The target was single-stranded DNA-binding protein from Eubacteriales, or possibly one domain of it.

Target sequence: MINRLNFEGYIEKIIFRNSQVVKFTVVNQVKGKTKKITATLFNRDDLVMLFNSVDNLLGRLVVVMGEIYEQNYKDKKTNEWINTYCVQVDKIVER

The binder was a nanobody of 124 residues, numbered here sequentially along the chain rather than by an antibody scheme.

Starting design: QVQLVESGGGLVQPGGSLRLSCAASGFISSFSTHGWFRQDPGKEREFVAALNPRFGLTAYADSVKGRFTISRDNAKNTLYLQMNNPKPEDTAVYYCARQDPLGSILSSENYQYWGQGTQVTVSS

Computed backbone of the complex, before any changes:
Amino acid sequence: MINRLNFEGYIEKIIFRNSQVVKFTVVNQVKGKTKKITATLFNRDDLVMLFNSVDNLLGRLVVVMGEIYEQNYKDKKTNEWINTYCVQVDKIVER
Amino acid sequence: QVQLVESGGGLVQPGGSLRLSCAASGFISSFSTHGWFRQDPGKEREFVAALNPRFGLTAYADSVKGRFTISRDNAKNTLYLQMNNPKPEDTAVYYCARQDPLGSILSSENYQYWGQGTQVTVSS
Repeated sequence: MINRLNFEGYIEKIIFRNSQVVKFTVVNQVKGKTKKITATLFNRDDLVMLFNSVDNLLGRLVVVMGEIYEQNYKDKKTNEWINTYCVQVDKIVER
Repeated sequence: QVQLVESGGGLVQPGGSLRLSCAASGFISSFSTHGWFRQDPGKEREFVAALNPRFGLTAYADSVKGRFTISRDNAKNTLYLQMNNPKPEDTAVYYCARQDPLGSILSSENYQYWGQGTQVTVSS
């Protein structure tokens, strides 16, 4: 089974960060339409260089590589599940 | 085109010291992670240490922490591995490497550029 995503775009902003995870957005434009993904980088020992690189890559053109995963949460007001999708990143190429 | 050349290998006694050098030529992105690996005959390359000068970060394999130090001379474009208190288990061919795409520092497949290697032998 294959779950691999490569997305070329600009790192737009960090939307969440703590000692264990950084979440950031990557944007591009395809056929005049803006496309955006949410990327998640976990602080694994082997990914220490990557995890600490995101601030220095803000606004840079990159290819993020990883696997797509579902991130769902329950809306406290409506008690309904909200389905979202993110990319768990394990590699970044700077263009 | 990036070229990497290791030097400084040789015979060392346990408890002594040895410094390996890796001279680089050609264009190297400031984004690159610089690594040292080592290899025994018939085994896979083993991670030793990494440095990313852009982010000021270093990492070491548990087996060498406190004994080996990775460093870089920016003016000479040279990477070093200072090997203090070497043990017979440290006997290997040592390779320097560069990782252009950032990823796992432990996986040799994430490094695109490699030197020819330099032999280090720690007498028993």

The site spanned the target's loop residues D46 and L47, a helical stretch from V48 to L57, and strand residues R60, V62 and D90 to E94. All the structures and binding effects that follow came from computation, not experiment.

At the start, the binder's CDR1 touched the target's M49, L57 and E94, while CDR2 lay along the helix. CDR3 reached from the loop to the strand, making backbone hydrogen bonds with the target's D46 and I92.

## Trial 1: F55T

The way I see it, F55T was a non-event for predicted binding. The phenylalanine in CDR2 had rested against the target's S53 and N56, which the smaller threonine only grazed. New contacts from the binder's F31 and R54 may have compensated. The starting design remained the running best.

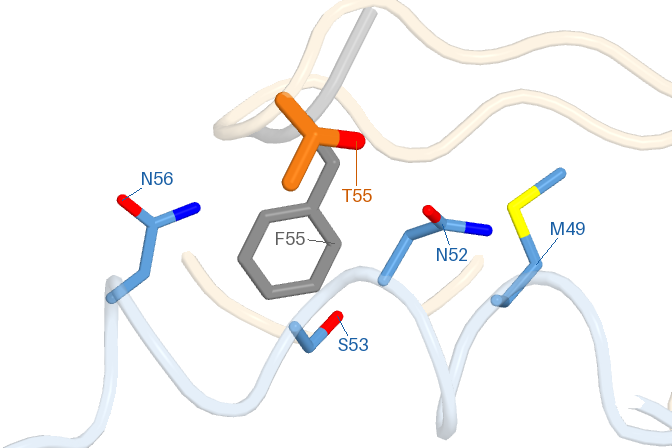
F55T beside the target's N52, S53 and N56, with the old side chain gray, the new one orange and target residues blue. In every panel, a dashed line is a polar contact in that particular model; the text counts only contacts that most of the models share.

## Trial 2: S104E

Within the binder, the S104E change decreased predicted affinity and was dropped. This CDR3 serine had hydrogen-bonded to the target's D46. Glutamate found a salt bridge with the target's R44, but gave up that hydrogen bond and put a negative charge near D46, which probably cost more than the bridge returned.

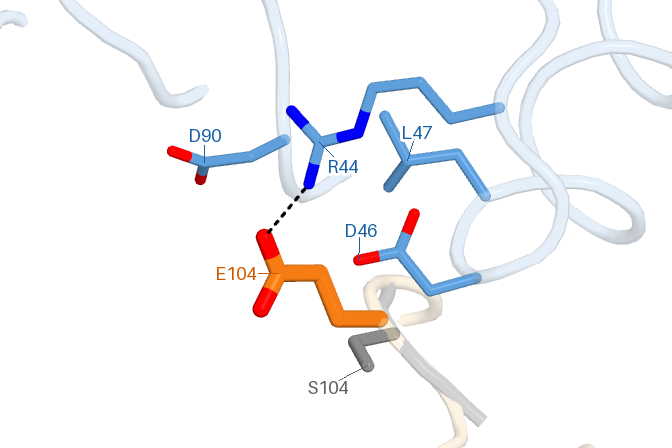
S104E with the target's R44, D46 and L47.

## Trial 3: T33P

With T33P, affinity was expected to fall, so threonine stayed. That CDR1 residue had leaned on the target's M49. Proline restricts the backbone and might have distorted the loop, but the model could not place this binder reliably.

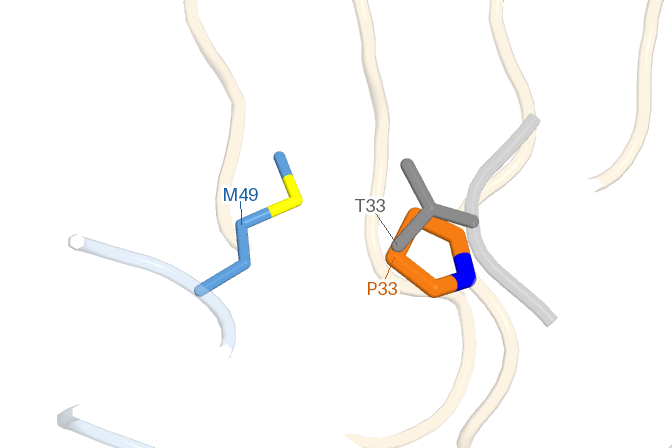
T33P near the target's M49.

## Trial 4: T33E

The binder with T33E underperformed the running best by a wide predicted margin and was set aside. Again, no dependable binding arrangement emerged. A charge would plausibly be unwelcome where threonine had met the target's greasy M49.

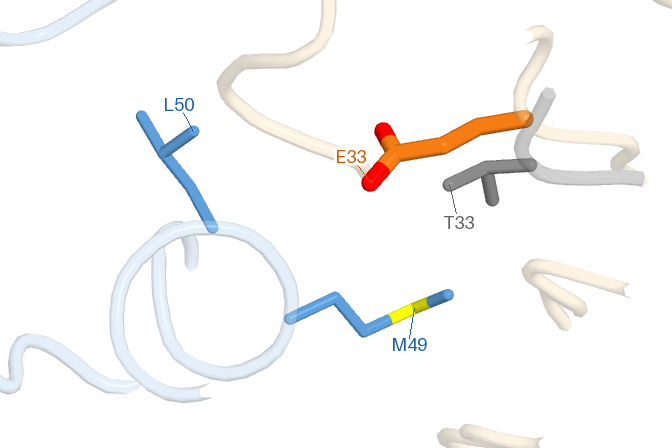
T33E with the target's M49 and L50.

## Trial 5: L51G

Per the calculations, L51G appeared neutral for binding and was not kept. The CDR2 leucine had only brushed the target's M49, as did glycine, so there was probably little to lose at the interface.

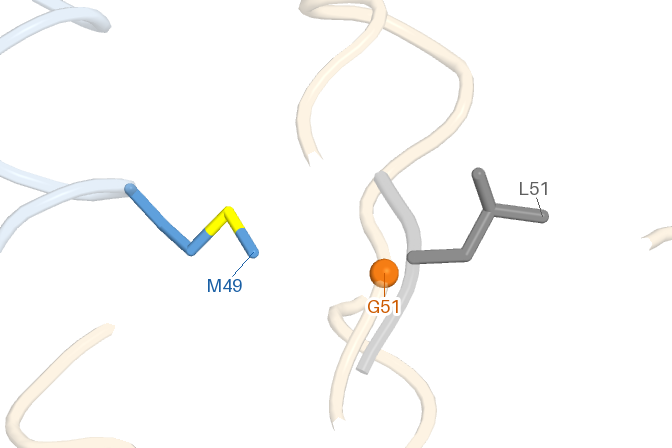
L51G near the target's M49.

## Trial 6: I105S

Here's what I105S did to this binder: it lowered predicted affinity sharply, and was discarded. The CDR3 isoleucine had nestled against the target's D46, and their backbones had shared a hydrogen bond. The serine variant's position on the target was uncertain, but I suspect the nonpolar bulk had helped seat the loop.

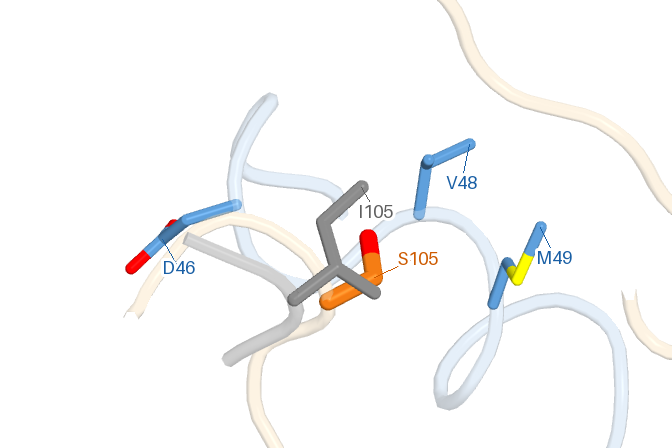
I105S with the target's D46, V48 and M49.

## Trial 7: F55Y

As I read it, F55Y was a loss for predicted binding, so phenylalanine stayed. Tyrosine lay against the target's S53 and N56 just as before, with no hydrogen bond to repay its added hydroxyl. The binder's T33 lost touch with the target's M49, but that had also happened in both neutral trials, so the contacts did not explain the decline.

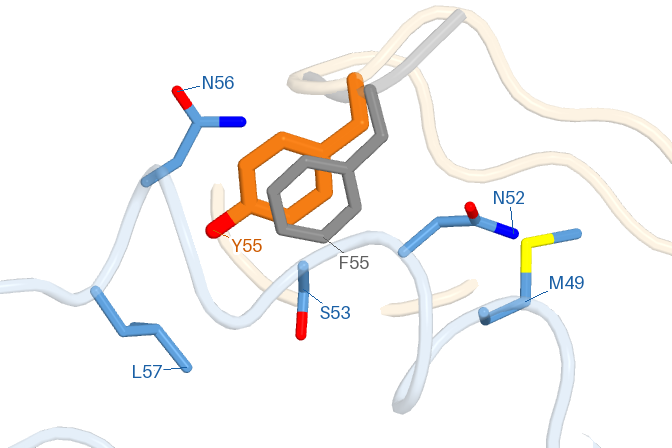
F55Y with the target's S53, N56 and L57.

## Trial 8: T33L

The T33L change decreased the binder's computed affinity and was not adopted. Leucine might seem a natural partner for the target's M49, yet it gave no trustworthy model of the complex. With proline, glutamate and leucine all faring worse, I infer that threonine's compact shape or its hydroxyl suited this position.

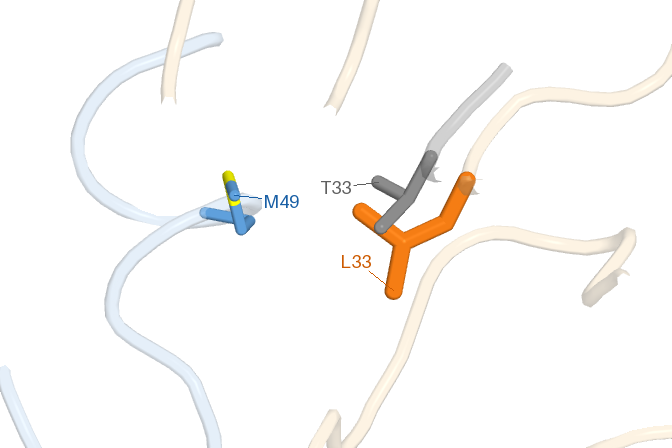
T33L near the target's M49.

## Trial 9: I105H

In the event of I105H, affinity was expected to decrease, so isoleucine stayed. Histidine preserved the backbone bond to the target's D46, added another hydrogen bond there and touched M49. Elsewhere, though, the binder's F31 left the target's L57, and the binder's N52 left M49. Extra hydrogen bonds apparently did not make up for the altered fit.

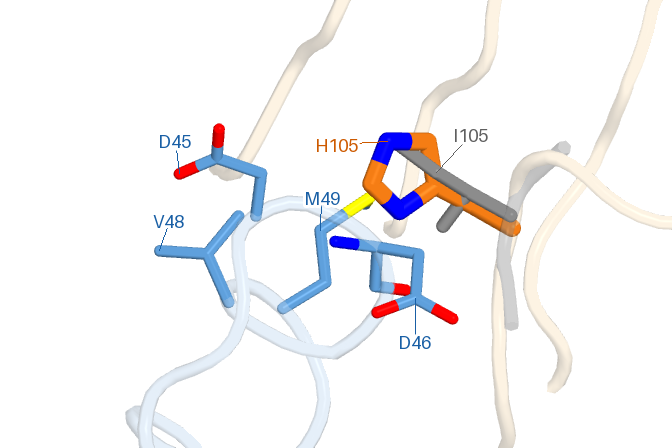
I105H with the target's D46, V48 and M49.

## Trial 10: P101A

The binder with P101A was predicted to outbind the running best, and took its place. The CDR3 proline had contacted the target's K91 and V93, whereas alanine kept only K91. A few other contacts went too, including the binder's N110 hydrogen bond to K91. But S29 and S30 in CDR1 gained hydrogen bonds to the target's E94, so perhaps removing the rigid ring let the loops settle differently.

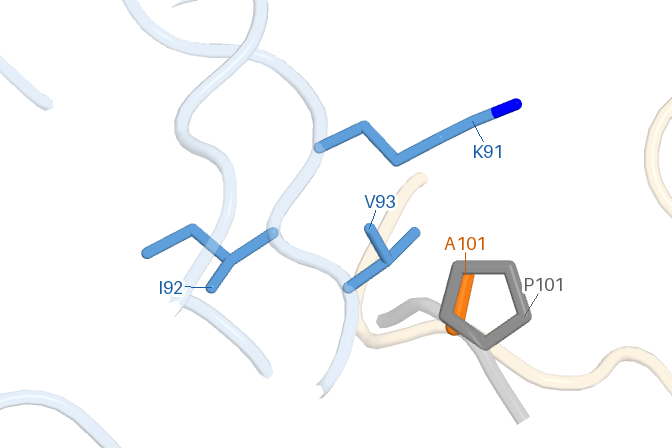
P101A with the target's K91, I92 and V93.

## Trial 11: G103T

Per the calculations, G103T appeared to boost binding, and it joined P101A in the running best. The CDR3 glycine had made only glancing contact with the target's loop, helix and strand. Threonine lay against the target's K91 and hydrogen-bonded to the backbone of D90. A small side chain seemed to fill space that glycine had left empty.

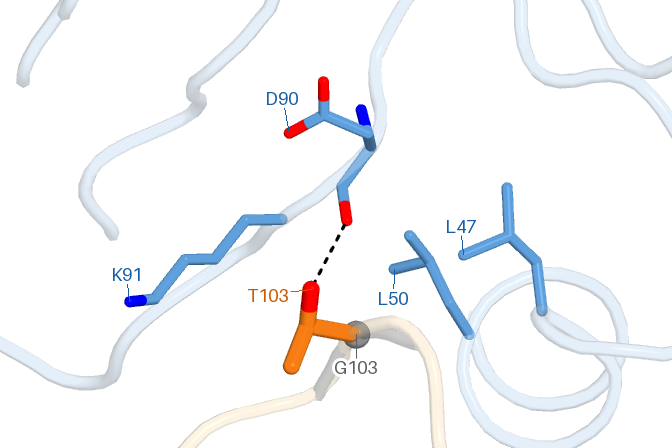
G103T with the target's L47, L50, D90 and K91.

## Trial 12: S32T

Here's what S32T did: it raised predicted affinity, making S32T/P101A/G103T the running best. Neither serine nor threonine at this CDR1 position touched the target consistently. The binder's L57 and L102 gained contact with the target's S53, while some contacts with M49 and E94 disappeared. The benefit was presumably indirect, perhaps through the shape of the loop.

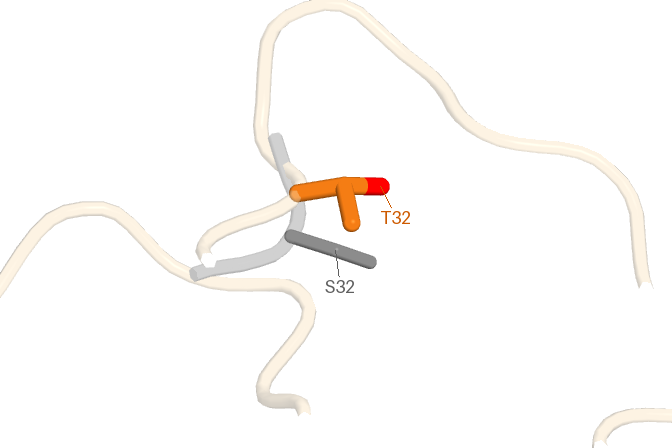
S32T, with no target residue close enough to be drawn.

## Trial 13: L57R

To my eye, L57R was a non-event for predicted binding, and it was not carried forward. The binder's CDR2 leucine had covered the target's M49, N52 and S53. Arginine stayed against the target's N52 and hydrogen-bonded to its backbone and to N56. The polar gains seemed to balance the lost packing.

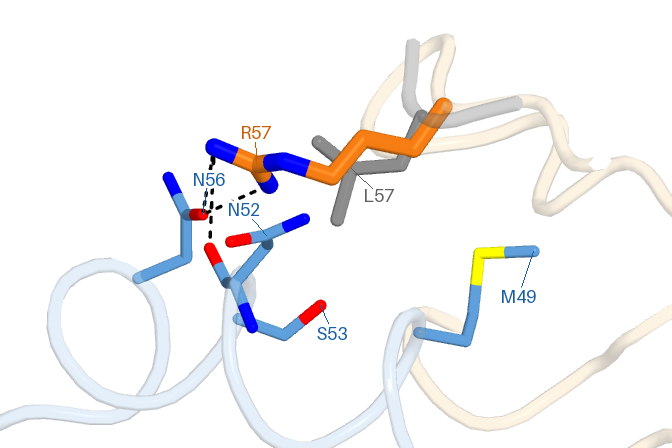
L57R with the target's M49, N52, S53 and N56.

## Trial 14: T103V

Within the binder, T103V left computed affinity about the same, so threonine stayed. Valine, similar in shape but lacking the hydroxyl, kept the contact with the target's K91 and lost the hydrogen bond to D90. That suggested the earlier gain over glycine owed more to filling space than to the bond.

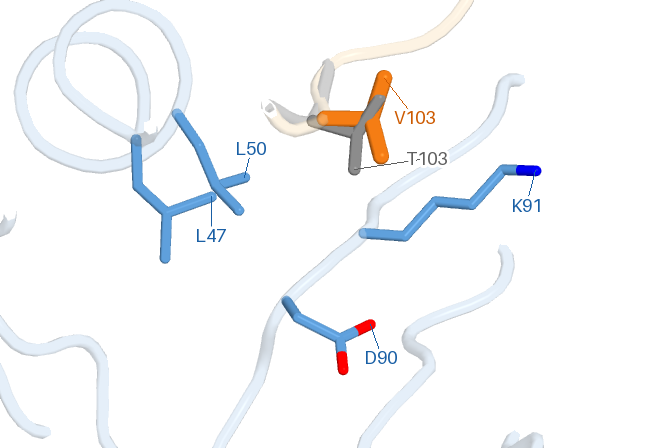
T103V with the target's L47, L50, D90 and K91.

## Trial 15: L57I

With L57I, affinity was expected to stay put, and the running best stood. Isoleucine met the same target residues as leucine: M49, N52 and S53. Taken with arginine, this pointed to a fairly tolerant position in CDR2.

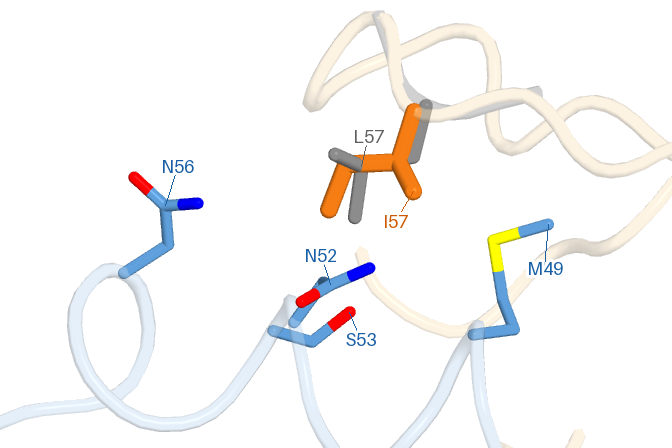
L57I with the target's M49, N52 and S53.

## Trial 16: I105P

The binder with I105P fell far short of the running best in predicted binding and was dropped. By now the isoleucine lay against the target's M49, and proline did too. But proline has no backbone NH to donate, and the backbone bond to the target's D46 vanished. The binder's L102 also lost the target's L50 and S53. Since serine and histidine had done worse as well, this position probably needed both an ordinary backbone and a well-fitting nonpolar side chain.

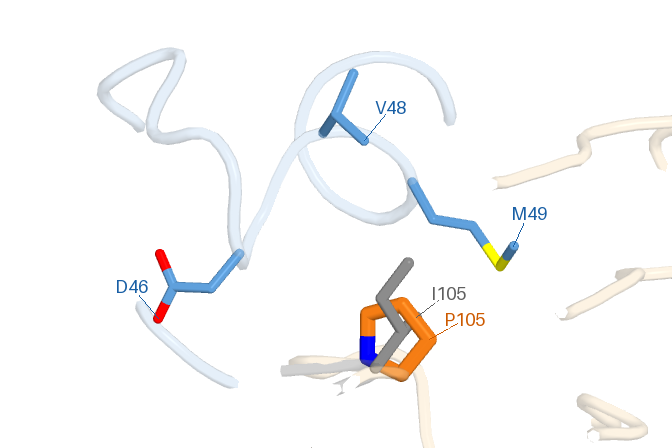
I105P with the target's D46, V48 and M49.

## The final design

The best design overall carried S32T/P101A/G103T. It was predicted to bind far better than the start, with a confidently modelled interface.

Final design: QVQLVESGGGLVQPGGSLRLSCAASGFISSFTTHGWFRQDPGKEREFVAALNPRFGLTAYADSVKGRFTISRDNAKNTLYLQMNNPKPEDTAVYYCARQDALTSILSSENYQYWGQGTQVTVSS

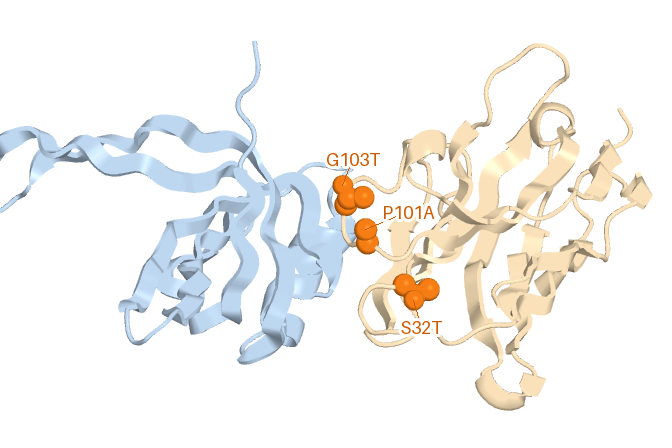
The whole final complex, with the target pale blue, the binder pale orange and the side chains that differ from the start as orange spheres.

So what did this target want? The predictions favored a CDR3 held by two backbone hydrogen bonds, from the binder's L102 to the target's I92 and from I105 to D46. Their nonpolar side chains met the helix, L102 at the target's L50 and S53, and I105 at M49. Around them, the binder did best with alanine at 101, a small branched residue at 103 against the target's K91, and serine rather than glutamate at 104, beside D46.

In CDR1, the binder's F31 covered the target's L57, V62 and I92 to E94, and S30 hydrogen-bonded to R60, though neither was varied. Threonine was favored at both 32 and 33. CDR2 lay along the helix and was more forgiving, accepting phenylalanine or threonine at 55, and leucine, isoleucine or arginine at 57.

The predictions argued against a negative charge beside the target's D46 and, on the binder, against tyrosine at 55, proline, glutamate or leucine at 33, and serine, histidine or proline at 105. Modest changes in shape were favored, while an added salt bridge or hydrogen bond was no guarantee of a gain.